The target was HmoA, a heme-degrading monooxygenase from Streptomycetaceae. The site lay where a helix runs through a short loop into a strand, and offered basic and acidic side chains, a small nonpolar patch and exposed backbone.

Target sequence: MVLEIAAMEIRAGAEDEFTAAYAEVRRSVLTHPGVHEIRLVRGVESTSRFMLLVEWEDVSTHEKFRQSEQFQTWRWTLAPYLAAPSQGEHYRDV

The binder was a 114-residue nanobody, numbered sequentially along its chain rather than by an antibody scheme.

Starting sequence: QVQLVESGGGLVQAEGSLRLSCLVSGDIDSDFILGWYRQAPGKQREFVARIIDDDLLVYADSVRGRFTISKDNSKKTLYLQMGSLQPEDTAVYYCRLAQRDRYWGQGTQVTVSS

Computed backbone of the complex, before any changes:
Amino acid sequence: MVLEIAAMEIRAGAEDEFTAAYAEVRRSVLTHPGVHEIRLVRGVESTSRFMLLVEWEDVSTHEKFRQSEQFQTWRWTLAPYLAAPSQGEHYRDV
Amino acid sequence: QVQLVESGGGLVQAEGSLRLSCLVSGDIDSDFILGWYRQAPGKQREFVARIIDDDLLVYADSVRGRFTISKDNSKKTLYLQMGSLQPEDTAVYYCRLAQRDRYWGQGTQVTVSS
């Protein structure tokens, strides 16, 4: 299993609406068998900065997910709230 | 702390049925993910089934139509009803709860004989 970590910068003033939109699409992402966990955390020091944490079966599973309807729904629902493009990287436990 | 205790495994003939149980105890956050995984000898642990918000059921393709996940909130128990069992279903079955931390049960052995 691998952990995706992605910083998400949200437009100022849109944070609560973003969080509600995330709660809606979270269920859709979890219908994909290769997603083991998804978590969104919000910055304390920077309240418009969020970190997305996704546990994938492996990197290729995440790449396949990006071709899915769940990803299309995710992107179209959440992208309007982003102040800047977001990209994730994959990590393993040490 | 959270504890997960699996039970209901055993030896069963092909085409048979078993029902697995997972008793969940301890402090659970409001935003958790509860499901079943399995590990066959010499293979990596794989997803079997997940239940979300008591009504959204997700299955691996290999078990769809044969297995049914459910839970009883009053008993704090997650279930896996396994039907039409095949030798390929032979594995140790694990209950998993993911929230801030990740929790696994110790597993229950399921052996399907031909």
């Amino acid at each position: 299993m691998v952990l995706e970590i992605a910083a998400m910068e949200i437009r100022a003033g849109a944070e609560d609406e973003f969080t509600a939109a995330y709660a809606e699409v979270r269920r859709s992402v979890l219908t994909h068998p290769g997603v083991h966990e998804i978590r969104l955390v919000r910055g304390v020091e920077s309240t418009s900065r969020f970190m997305l944490l996704v546990e994938w079966e492996d990197v290729s599973t995440h790449e396949k997910f990006r071709q899915s309807e769940q990803f299309q729904t995710w992107r179209w629902t959440l992208a309007p709230y982003l102040a800047a493009p977001s990209q994730g990287e994959h990590y393993r436990d040490v | 702390q959270v504890q997960l205790v699996e039970s209901g495994g055993g030896l069963v003939q092909a085409e048979g049925s078993l029902r697995l149980s997972c008793l969940v105890s301890g402090d659970i956050d409001s935003d958790f993910i509860l499901g079943w995984y399995r590990q066959a000898p010499g293979k990596q642990r794989e997803f079997v089934a997940r239940i979300i918000d008591d009504d959204l059921l997700v299955y691996a393709d290999s078990v769809r139509g044969r297995f049914t996940i459910s839970k009883d909130n009053s008993k704090k128990t997650l279930y896996l009803q396994m039907g039409s069992l095949q030798p390929e279903d032979t594995a140790v079955y694990y209950c998993r709860l993911a929230q801030r931390d990740r929790y696994w049960g110790q597993g229950t052995q399921v052996t399907v004989s031909s």

All structures and outcomes here were computational predictions, and none was checked by experiment. Each variant was made from, and compared with, the template, meaning the highest-ranked design up to that point.

The first variant, I33L + D53N, ranked lower than the starting design. In the template, I33 of CDR1 lay against target L30 and E37, and D53 of CDR2 formed a salt bridge with target R27. Asparagine cannot preserve that charge pairing, which may have mattered, but the variant had no reliable pose to inspect.

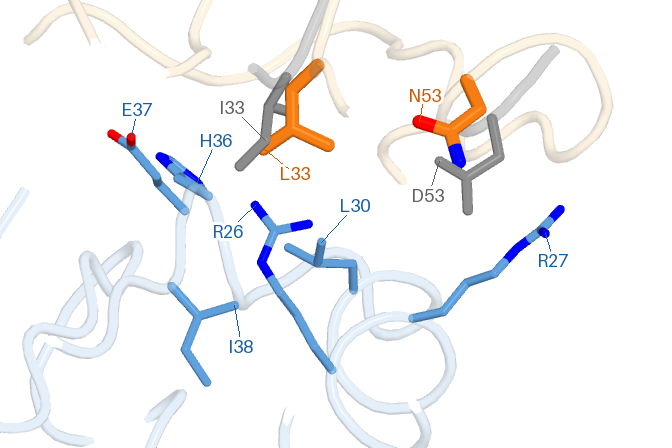
I33L + D53N near target R26, R27, L30 and E37, with old side chains in gray, new ones in orange and target residues in blue. These views use one predicted model apiece and draw its polar contacts as dashes; a bond that most other predictions lack is treated as absent in the text.

D55E + Y59E, both in CDR2, also ranked lower. D55 had paired with target R27, while Y59 only grazed target P33. Glutamate kept the charge at position 55, so charge alone was apparently not enough to preserve the complex, whose arrangement became uncertain.

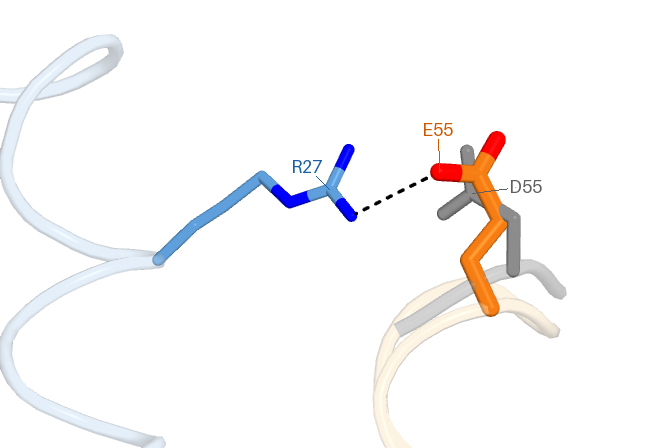
D55E beside target R27.

With R50W + V58M + R96I, the rank fell and no dependable pose emerged. R50 of CDR2 had donated hydrogen bonds to the backbone of target L30 and V35, and V58 had touched target T31. R96 of CDR3 had bonded to the target H36 backbone and paired with target E37 and E55. Bulky, uncharged side chains were probably poor substitutes at these polar positions.

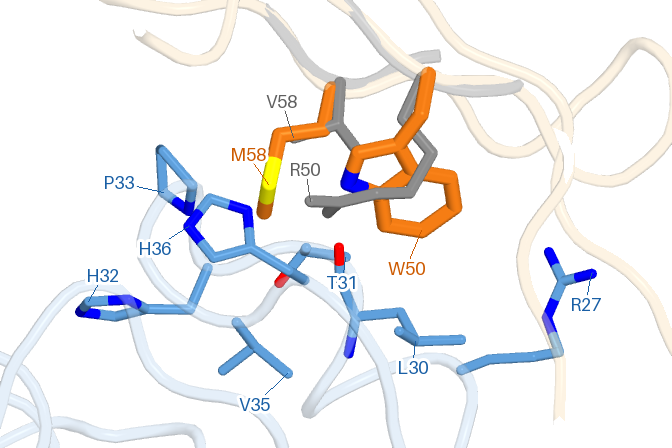
R50W + V58M laid onto the earlier pose, near target L30, T31, P33 and V35.

I33V + I52Y ranked below the template. Both isoleucines had rested on target L30. A tyrosine at CDR2 position 52 may have crowded the helix, although without a credible pose neither replacement could be singled out.

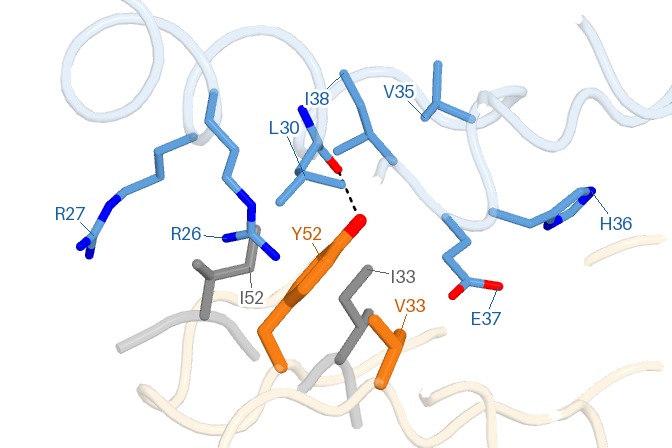
I33V + I52Y near target R27, L30 and E37.

R50F + V58N + Q99K likewise ranked lower and could not be placed with confidence. Phenylalanine cannot supply the hydrogen bonds that R50 made to the target backbone, a plausible cost. Asparagine put a polar group where V58 had met target T31, while Q99 of CDR3 had only brushed target E37 and R39.

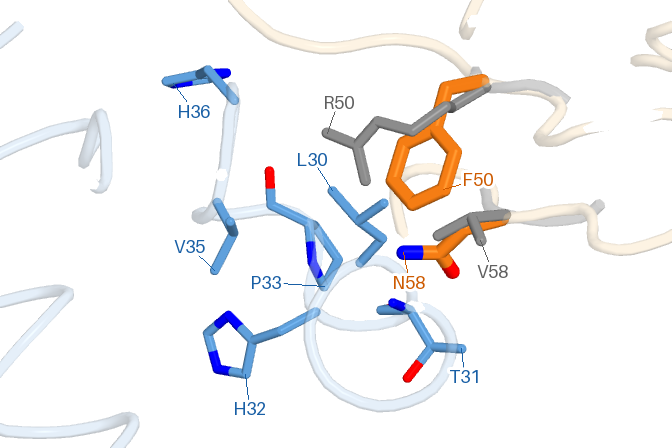
R50F + V58N laid onto the earlier pose, near target L30, T31, P33 and V35.

A lower rank followed I52T + R102A. The variant shortened the side chain against target L30 and removed the CDR3 arginine that paired with target E37 and E55. Those contacts may have been lost without compensation, but the modelled complex was too uncertain to tell.

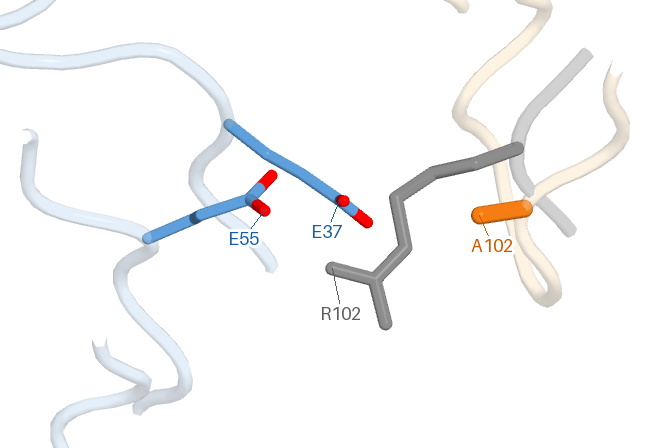
R102A beside target E37 and E55.

D54G + R100N ranked higher and became the template. Position 54 of CDR2 had no stable target contact before or after. In CDR3, R100 had lain against target R39, whereas N100 hydrogen-bonded to it through the binder's backbone. Removing a positive charge beside another arginine may have helped. D53 also gained a salt bridge with target R26 but ceased packing on target R27, and R96 lost its bond to the target H36 backbone.

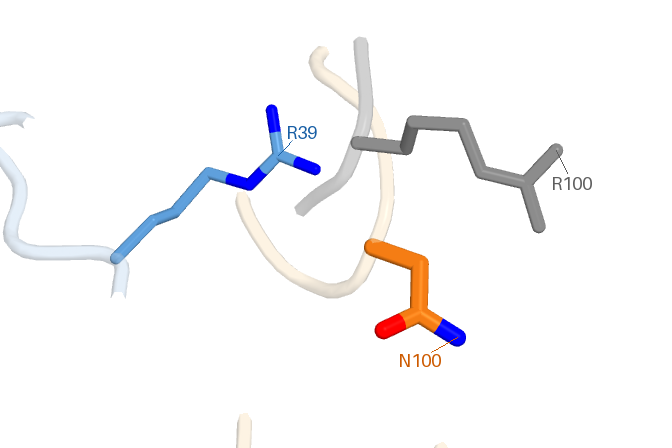
R100N beside target R39.

D55G + N100Y ranked far lower, with no trustworthy pose. Glycine removed the acid paired with target R27, and tyrosine introduced a large ring where N100 had bonded to target R39. Either could have unsettled the interface.

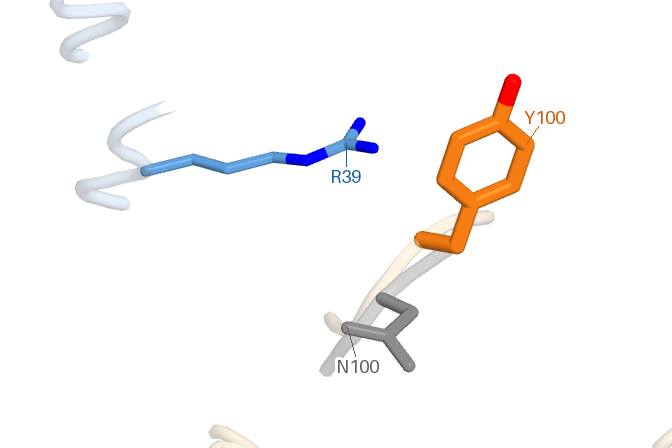
N100Y beside target R39.

The rank also dropped sharply for R50L + D55L, whose placement was unresolved. In this template, R50 bonded to the backbone of target L30, H32 and V35, and D55 paired with target R27. Leucine side chains can do neither, consistent with this region favoring polar partners.

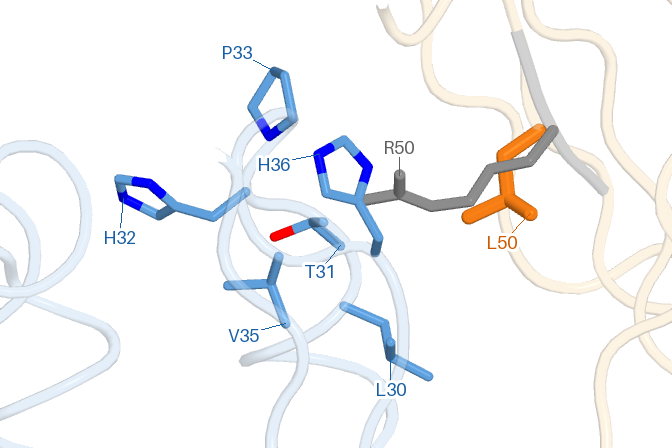
R50L laid onto the earlier pose, near target L30, H32 and V35.

I33V + R50K + D101G ranked higher, and all three were carried forward. V33 kept the contact with target L30, and K50 kept the hydrogen bonds to the backbone of target L30, H32 and V35, as suits another positively charged donor. Position 101 of CDR3 had no persistent contact as either residue. Elsewhere, I52 gained packing on target T31, R96 recovered its bond to the target H36 backbone, and R102 stopped packing on target E37. These modest shifts did not clearly explain the gain.

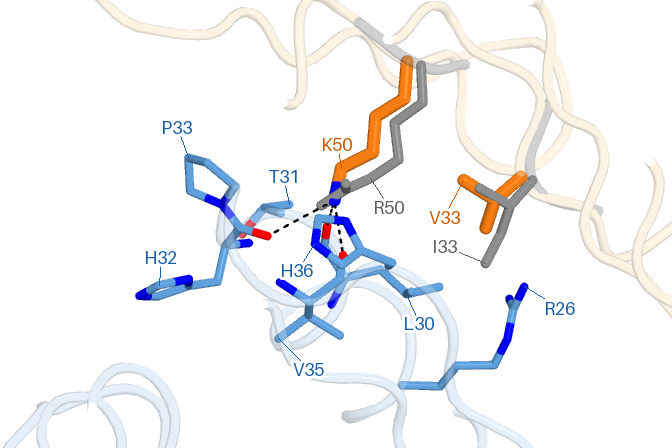
R50K + I33V near target L30, H32 and V35.

D55Y + L56Y + V58I, all in CDR2, ranked much lower. D55 had paired with target R27, L56 had rested on target R27 and T31, and V58 on target T31. The lost charge and added bulk may have prevented a close approach to the helix, though no firm pose was available to show this.

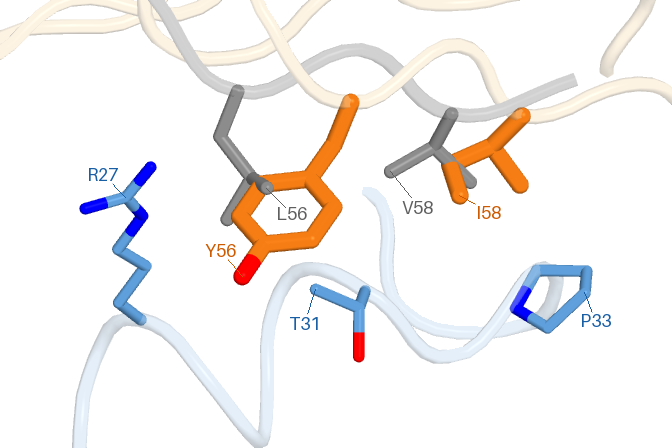
V58I + L56Y near target R27, T31 and P33.

I52S + R102S ranked far higher and was adopted as the template. The nanobody shifted on the target. S52 kept the contact with target T31 but left target L30. S102 exchanged the arginine's salt bridges with target E37 and E55 for side-chain and backbone hydrogen bonds to E37. In CDR1, D29 gained a salt bridge with target R26, and D31 moved from packing on R26 to packing and pairing with target R27. Framework F47 left target P33, and K50 lost its bond to the target L30 backbone.

The smaller side chains may have allowed a better seating. Since I52T + R102A had ranked lower on an earlier template, shrinking these positions was not sufficient in itself; the serine hydroxyls or the intervening replacements probably mattered.

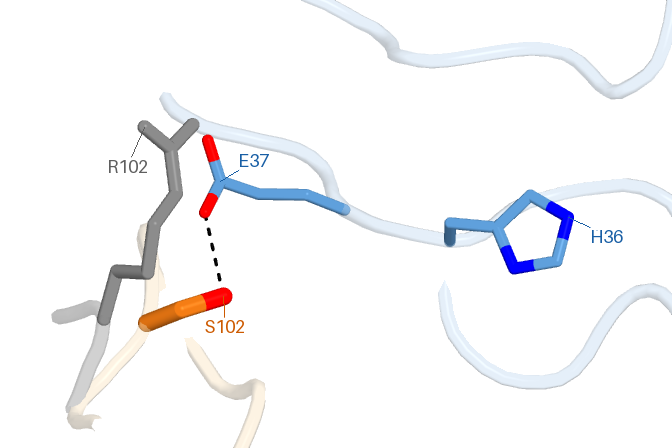
R102S near target H36 and E37, with the old binder laid onto the new pose.

V58I + S102T ranked far lower. Position 58, which now lay on target P33, kept that contact. T102 merely packed against target E37, without serine's hydrogen bonds, suggesting that the added methyl group disturbed their geometry. D31 also switched its salt bridge from target R27 to R26, and K50 lost a bond to the target P33 backbone.

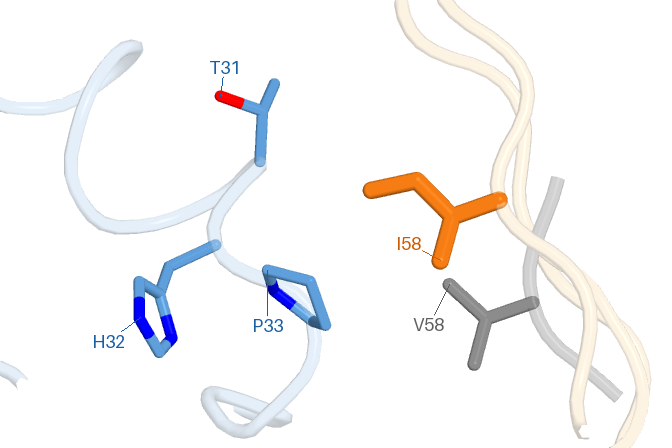
V58I near target T31, H32 and P33.

For N100H + S102P, the rank was again much lower and the pose indeterminate. In the shifted template, N100 lay against target Y22 and R39 and hydrogen-bonded to Y22 and the target L40 backbone. Histidine may have fitted that space poorly, while proline lacks both the hydroxyl and the backbone NH available to S102 for bonding with target E37.

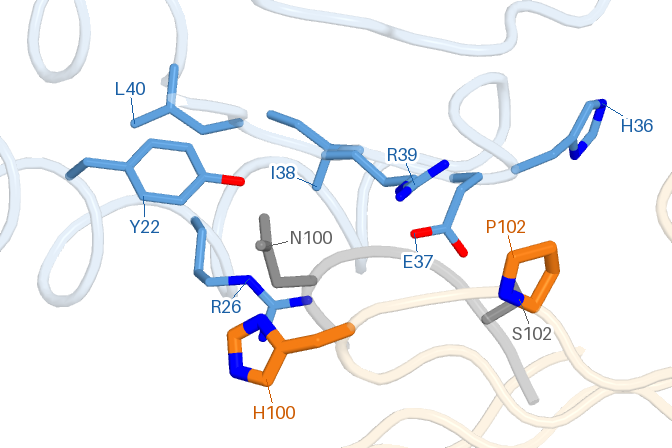
N100H + S102P near target Y22, E37, R39 and L40.

D53E + R96E + S102N ranked well below the template, by a large margin. The pose moved, although position 53 still paired with target R27. E96 still touched and hydrogen-bonded to target H36, but the salt bridges with target E37 and E55 were gone, and a negative charge near those acids was probably unfavorable. N102 lay on target H36 instead of bonding to E37. Binder D31 replaced D29 as the partner of target R26, framework Y37 traded its bond to target H36 for one to the target G34 backbone, and F47 left H36.

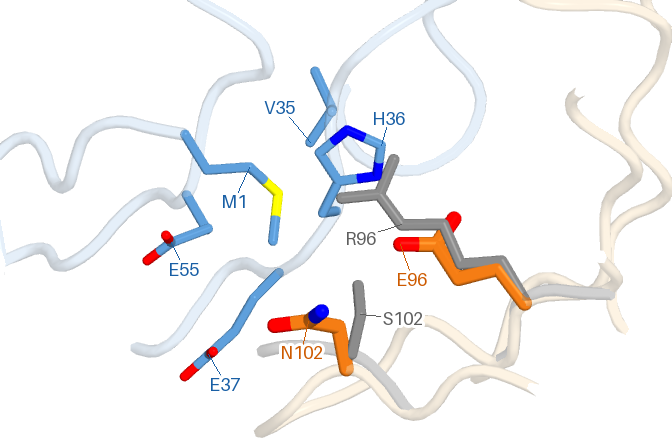
R96E + S102N near target H36, E37 and E55, with the old binder laid onto the new pose.

V58M + N100V ranked far lower and yielded no convincing pose. Methionine lengthened the side chain resting on target P33, and valine could not reproduce the asparagine's side-chain hydrogen bonding near target Y22 and L40. The two effects could not be separated.

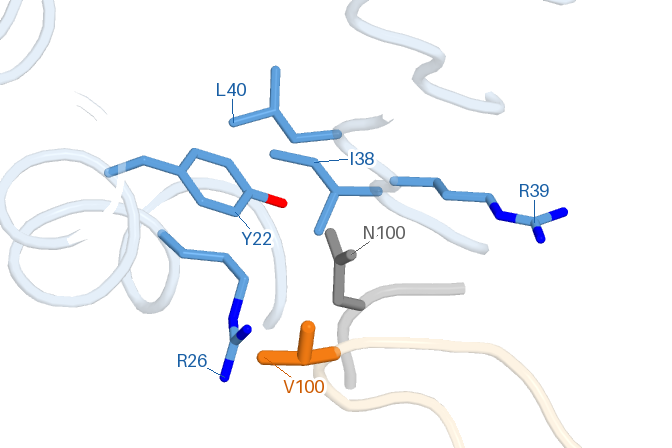
N100V laid onto the earlier pose, near target Y22, R39 and L40.

The best design overall carried I33V + R50K + I52S + D54G + R100N + D101G + R102S. It ranked far higher than the starting design, and its interface was predicted with confidence.

Final sequence: QVQLVESGGGLVQAEGSLRLSCLVSGDIDSDFVLGWYRQAPGKQREFVAKISDGDLLVYADSVRGRFTISKDNSKKTLYLQMGSLQPEDTAVYYCRLAQNGSYWGQGTQVTVSS

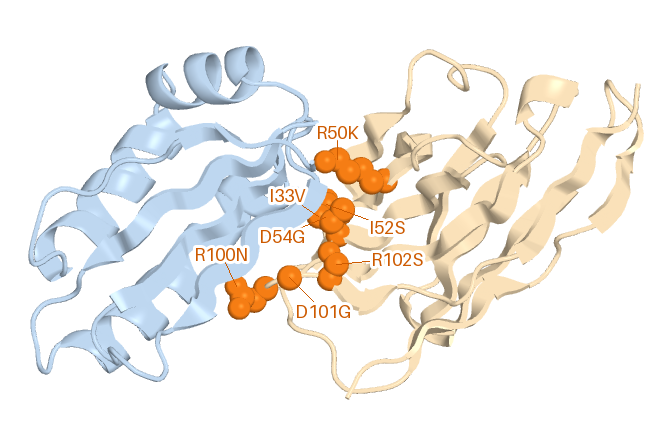
The final complex, with the target in pale blue, the binder in pale orange and side chains that differ from the start as orange spheres.

Because replacements were always combined, the preferences at single positions remained inferences. Along the target helix, the predictions favored acids at binder positions 29, 31 and 53, facing R26 and R27, and compact residues at 33 and 52 against L30 and T31. At the target loop, they favored a positively charged donor at binder position 50 for the exposed backbone and valine at 58 against P33, with framework Y37 and F47 meeting target H36. Along the target strand, they favored binder R96 opposite E37 and E55, followed by small residues able to hydrogen-bond closely: N100 with target Y22 and L40, G101 backbone to backbone with target I38, and S102 with target E37.

The predictions disfavored variants with nonpolar or aromatic residues at binder position 50, loss of the positive charge at 96, added bulk in CDR2, or substitutes for N100 and S102. Every variant that replaced D55 also ranked lower, although that residue was not among the final design's main contacts.